# A nanobody against a Chloroflexota glutaredoxin family protein

The starting design is a nanobody that lies across strands and a helix of its target, a glutaredoxin family protein from a Chloroflexota bacterium. All structures and outcomes here are a structural model's predictions, plausible but never checked by measurement.

Target: MAEIRGYVEGSHAEHEVLLYALSTCIWCRKTRQFLESEGVAFKFVYVDLVDPEERKAIRKHIRQFSDRMAFPTLIVDDEKCIVGVKPDAIKARLGL

Starting nanobody: EVQLVESGGGLVQAGGSLRLSCVASGISSSLYNMAWYRQPPGNERDWVATIIARPTFYADSVKGRFTVSRDNAKNTLYLQMNSLEPEDTATYYCWDGSRNIWGQGTLVTVSS

The two are predicted to dock like this:
């Protein structure tokens, strides 16, 4: 079953982690797999699978942190975004 | 088994307010990525609002009038609807997007 959005539990839940991804994006899958392997609790949304009006609203949310509409985009604590596949940056931001 | 039950619909005059509730039973994770939809009479189901943990999003037609909120202790999602218009008349559904689970709906009728 394809999931449009969800929550993955993890032992590292100190930060609010939100992954915006595309369902067909290999880099998004790599980032999700990395978060899972590190035990990070996170929420995810596959932006290409939501309704068009909701997608527009999500793009506005991403633009608060980034001038580029690129995926994956990881938003941490609704304060900081990390764009692309950046395991070292993610570890540093989450204290791993 | 996750179930969603909406309530709080009814008849209200234009300019009035209603608060809808969606009670989730089963597991608490059903409240993380949730949405409200509505289906006006004879029309397709339209997106109204989404909550993703903390961020909330609204359709342009309801922005500033509707507020989605959550009470995790009661496993309940709310939709506060203010300044209601006859065009808001619809059956309102809550939706768990992760599992594609819908509630049974609650009817809101806004009279002019």
């Amino acid at each position: 079953m394809a999931e449009i959005r969800g929550y993955v539990e993890g032992s590292h839940a100190e930060h609010e982690v939100l992954l915006y991804a595309l369902s067909t994006c290999i880099w998004c899958r790599k980032t999700r797999q990395f978060l899972e392997s590190e035990g990070v609790a996170f929420k995810f949304v596959y932006v290409d699978l939501v309704d068009p009006e909701e997608r527009k609203a999500i793009r506005k949310h991403i633009r608060q942190f980034s001038d580029r509409m690129a995926f994956p985009t990881l938003i941490v604590d609704d304060e900081k975004c990390i764009v692309g596949v950046k395991p070292d940056a993610i570890k540093a931001r989450l204290g791993l | 088994e996750v179930q969603l039950v909406e309530s709080g619909g009814g008849l209200v005059q234009a300019g009035g307010s209603l608060r809808l509730s969606c009670v989730a039973s089963g597991i608490s994770s059903s409240l993380y990525n949730m949405a409200w939809y509505r289906q006006p009479p004879g029309n397709e189901r339209d997106w109204v609002a989404t909550i993703i943990a903390r961020p909330t999003f609204y359709a342009d037609s309801v922005k500033g009038r509707f507020t989605v909120s959550r009470d995790n202790a009661k496993n309940t999602l709310y939709l506060q609807m203010n300044s209601l218009e006859p065009e808001d008349t619809a059956t309102y559904y809550c939706w768990d997007g992760s599992r594609n689970i819908w509630g049974q709906g609650t009817l809101v009728t806004v009279s002019s």

Numbering is sequential along each chain, without an antibody scheme. The binder's CDR1 and CDR3 meet the target around Ile4, Arg5, Gly6 and Lys43. CDR2 reaches from the target's Glu16 loop to the helix bearing Glu54, Ala57, Ile58 and His61, which the framework also contacts. Each variant is made from the working design, the best so far, and compared with it.

1. How would Y32K, N33R and A59P change the interaction? They are predicted to weaken it. In CDR1, Tyr32 rests against the target's Lys43, and Asn33 hydrogen-bonds to the target backbone at Gly6 and Phe44. CDR2's Ala59 only grazes the target's Glu53. The variant has no reliable placement, perhaps because it brings positive charges near the target's Lys43 and Arg5.

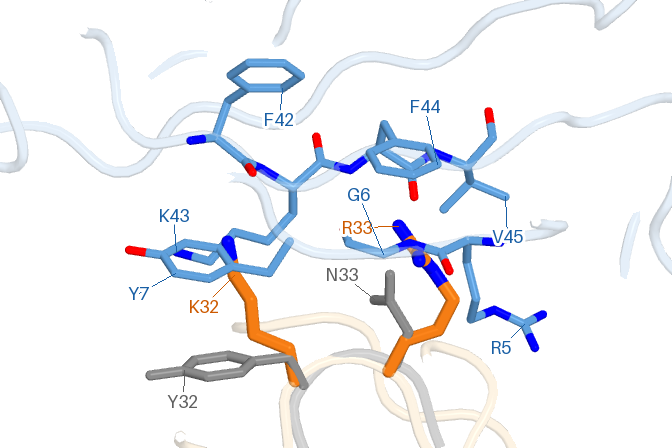
N33R and Y32K overlaid on the earlier pose near target Arg5, Gly6 and Lys43, with old side chains gray, new ones orange and target residues blue. Each close-up shows one of several predicted models, with close polar atoms joined by dashes; some don't hold up in repeat predictions, and the text doesn't count them.

2. Is the variant with N33T, R54M and W95Y worse at binding than the working design? Yes, it is predicted to be worse. Besides replacing Asn33, it removes CDR2 Arg54's salt bridge to the target's Glu16 and shrinks CDR3's Trp95, which leans on the target's Ile4. No clear pose emerges, and any of these swaps could be responsible.

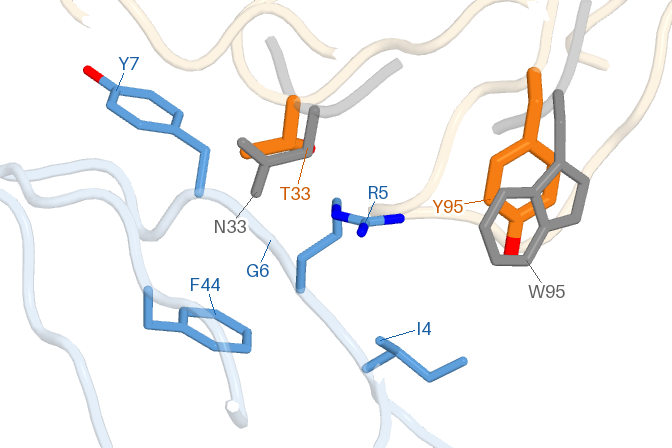
N33T and W95Y near target Ile4, Arg5, Gly6 and Phe44.

3. True or false: the N33R, T50V variant and the working design bind about equally? False; the variant is expected to bind worse. CDR2's Thr50 hydrogen-bonds to the target's Glu54, which valine cannot do for lack of a hydroxyl. That may help explain the uncertain pose, though Asn33 is replaced too.

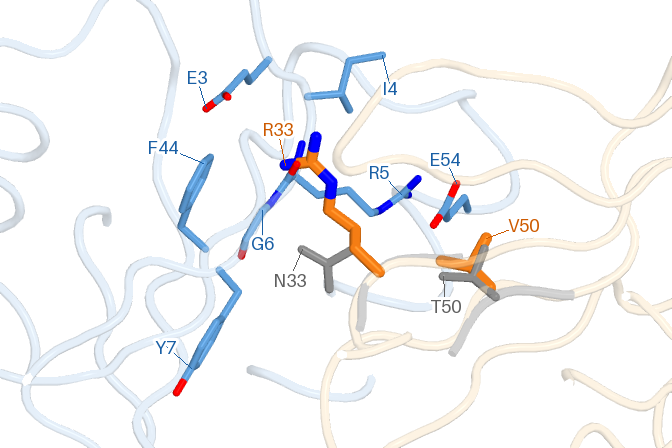
N33R and T50V overlaid on the earlier pose near target Arg5, Gly6 and Glu54.

4. What would Y32N, R54L and G97Q do to the interaction? They would weaken it, the model predicts. The binder gives up the ring against the target's Lys43 and the charge paired with its Glu16. Glutamine adds bulk in CDR3, where Gly97 just brushes the target's Ile4 and Arg5. With no settled pose, the causes cannot be separated.

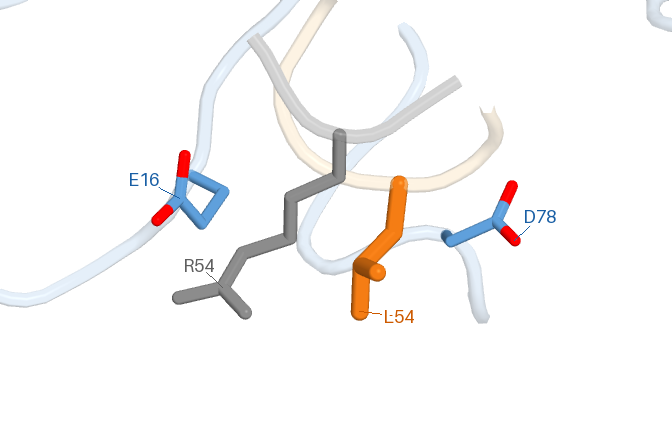
R54L near target Glu16 and Asp78.

5. Does the variant with R54M, P55A and F57D bind worse than the working design? Yes, by prediction. In CDR2, Pro55 touches the target's His61, and Phe57 covers its Ala57, Ile58 and His61. Aspartate probably suits that largely nonpolar patch poorly, but Arg54's salt bridge also goes, and the new placement is unclear.

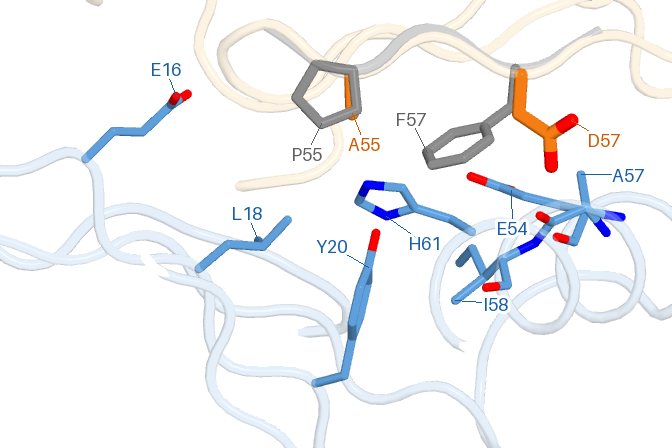
F57D and P55A overlaid on the earlier pose near target Ala57, Ile58 and His61.

6. The G97D variant binds about as well as the working design: true or false? False; its predicted binding is worse, with no dependable pose. The target's Arg5 is nearby, yet this acid does not help. Aspartate may be too short to pair with it well.

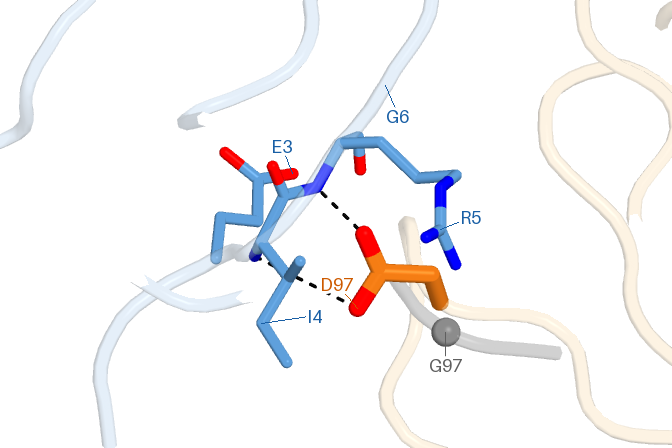
G97D near target Ile4 and Arg5.

7. How would A53K, R54Y and S98E affect the interaction? They are expected to weaken it. CDR2's Ala53 lies against the target's Lys43, and CDR3's Ser98 against its Gly6. Large charged replacements may crowd these spots, while tyrosine cannot keep Arg54's salt bridge. The model cannot place the variant with confidence.

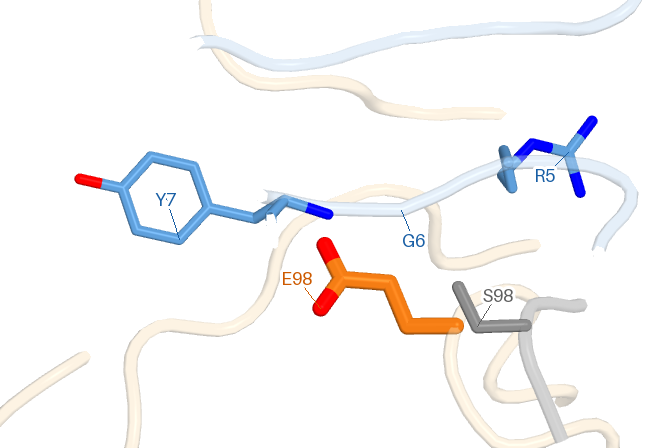
S98E overlaid on the earlier pose near target Arg5, Gly6 and Tyr7.

8. Is the T50H variant a poorer binder than the working design? Yes, it is modelled as poorer, and its pose is uncertain. Histidine can form hydrogen bonds, but its ring may not fit where the compact Thr50 meets the target's Glu54.

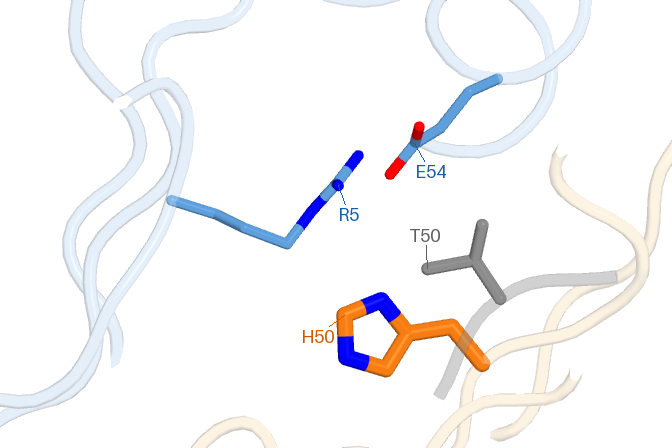
T50H near target Arg5 and Glu54.

9. True or false: the S98V variant and the working design bind about equally? False; the variant is predicted to bind better. Ser98 touches the target's Gly6, whereas valine sits against both Arg5 and Gly6. The extra nonpolar surface probably gives a snugger fit. This becomes the working design.

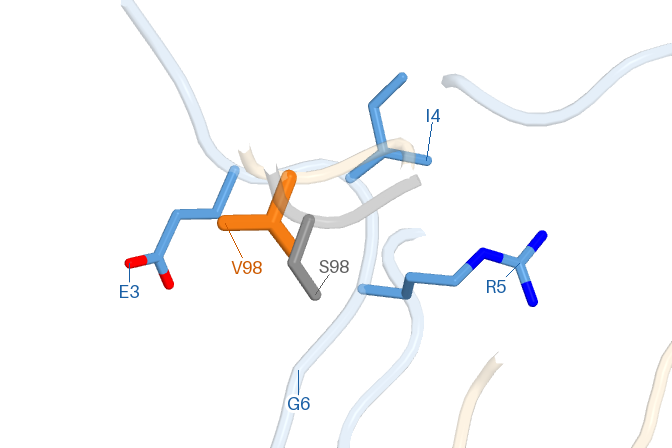
S98V near target Arg5 and Gly6.

10. How would S29L, Y32R and V98E change the interaction? They are predicted to weaken it greatly, leaving no clear pose. CDR1's Ser29 only skims the target's Glu9, but Tyr32 now rests on its Tyr7 and Lys43. Arginine may repel that lysine, and glutamate undoes the valine's nonpolar fit. Neither explanation is tested alone.

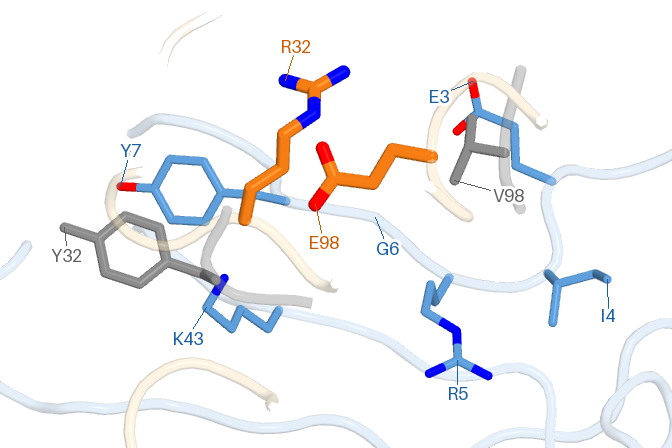
V98E and Y32R near target Arg5, Gly6, Tyr7 and Lys43.

11. Is the variant with S28T, A53G and F57L worse at binding than the working design? No, it is predicted to be better. CDR1 position 28 loses its faint touch on the target's Glu9, and Gly53 eases off its Lys43. Leu57 meets the target's Ile58 and His61, where the phenylalanine in the working design meets Ala57 and His61. Elsewhere, the binder's Ile52 gains contact with Tyr20, Pro55 with Asp78, and Arg54 a backbone hydrogen bond to Glu16. Its Asn33 loses the bond to Phe44, and Trp95 leaves Ile4. Smaller side chains may let CDR2 settle better, though no swap is isolated. All three are carried forward.

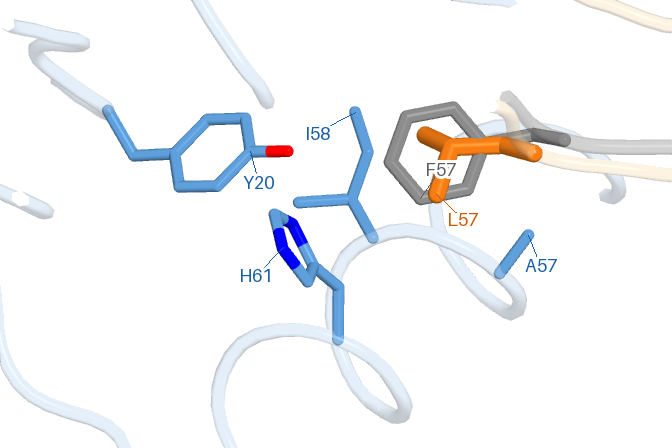
F57L near target Tyr20, Ala57, Ile58 and His61.

12. The G53S variant binds about as well as the working design: true or false? False; it is predicted to bind far worse. Gly53 hardly meets the target's Glu16 and Lys43, while serine hydrogen-bonds to the first and presses on the second. These added contacts do not explain the loss. The loop may prefer glycine's flexibility.

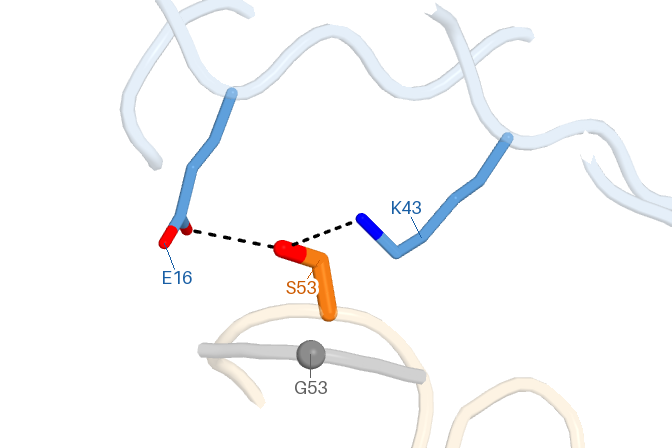
G53S near target Glu16 and Lys43.

13. What would Y32D, R54N and G97N do to the interaction? They are expected to weaken it sharply. Arg54 now hydrogen-bonds at the target's Glu16 and Asp77 and lies against Asp77 and Asp78. Short, neutral asparagine likely serves this acidic patch poorly. However, the binder's contacts near Lys43 and Arg5 are also altered, and no trustworthy pose remains.

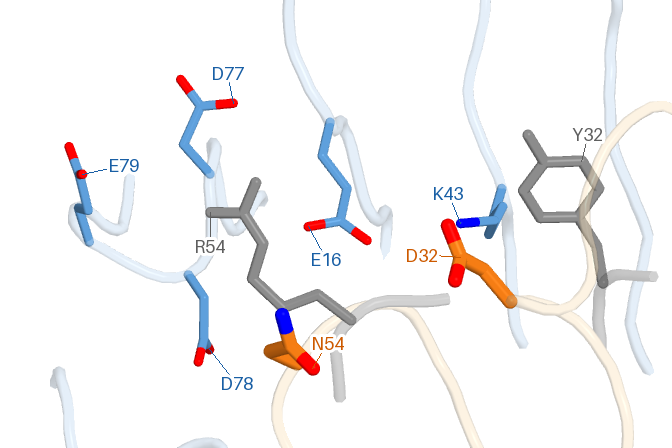
R54N and Y32D near target Glu16, Lys43, Asp77 and Asp78.

14. Does the Y32E, G97E variant bind worse than the working design? No, its predicted binding is better. Gly97 scarcely reaches the target's Arg5, but Glu97 lies along it and forms a salt bridge, despite the like charge of the target's Glu54 nearby. Glutamate's length may supply reach that aspartate lacked. Glu32 trades tyrosine's packing for a backbone hydrogen bond to the target's Lys43. The binder's Asn33 and Ile51 also bond to Lys43, with Asn33 leaving Arg5 and Gly6. The swaps share the credit, and both join the working design.

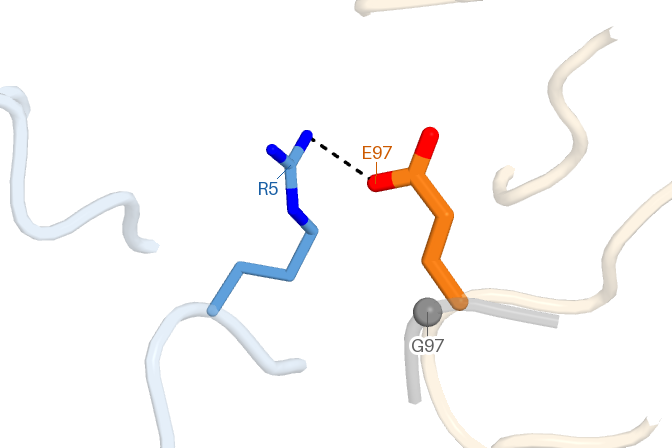
G97E near target Arg5.

15. True or false: the variant with T50V, L57I and A59I and the working design bind about equally? False; the variant is modelled as binding far worse, without a firm pose. Valine cannot keep Thr50's hydrogen bond to the target's Glu54. The isoleucines may also fit awkwardly on the target helix, where the binder's Leu57 covers Ala57, Ile58 and His61 and its Ala59 rests on Glu53.

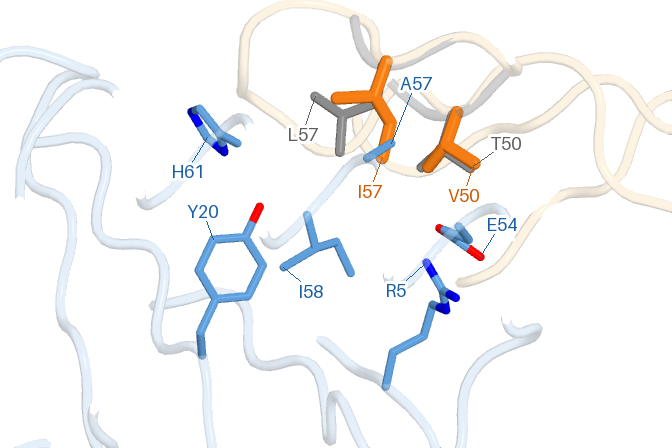
L57I and T50V overlaid on the earlier pose near target Glu54, Ala57, Ile58 and His61.

16. How would L57G change the interaction? It is predicted to weaken it greatly, and the placement becomes unreliable. Glycine offers no side chain to cover the target's Ala57, Ile58 and His61, which suggests that this packing helps anchor the nanobody.

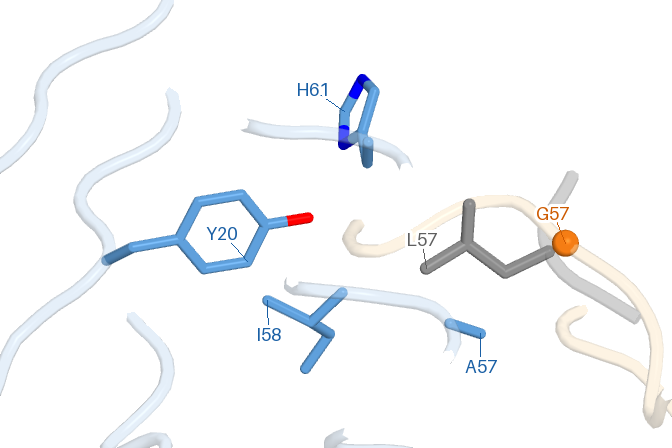
L57G overlaid on the earlier pose near target Ala57, Ile58 and His61.

The best design overall is variant 14, carrying S28T, Y32E, A53G, F57L, G97E and S98V. It is predicted to bind far better than the start, with moderate confidence in the interface.

Final nanobody: EVQLVESGGGLVQAGGSLRLSCVASGITSSLENMAWYRQPPGNERDWVATIIGRPTLYADSVKGRFTVSRDNAKNTLYLQMNSLEPEDTATYYCWDEVRNIWGQGTLVTVSS

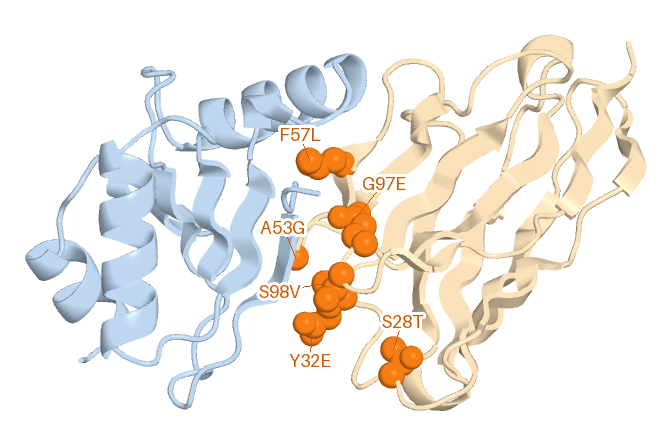
The whole final complex, with the target pale blue, the binder pale orange and side chains that differ from the start as orange spheres.

For this target, the predictions favor a sizeable nonpolar residue, particularly leucine, at binder position 57 against the helix, and a small hydrogen-bonding threonine at 50 facing the target's Glu54. They favor glycine over serine at 53, and valine over serine at 98. Glutamates at 32 and 97, tested only together, suit the target's basic Lys43 and Arg5. Arg54 facing the target's acidic loops and Asn33 beside its Lys43 look worth keeping, though neither was changed alone. The binder's Trp47, Ile52 and Asp60 also carry the modelled interface but were never varied.

The predictions discourage glycine at binder position 57, histidine at 50 and aspartate at 97. With less certainty, they also discourage positive charges at 32 and 33, glutamate at 98 and valine at 50.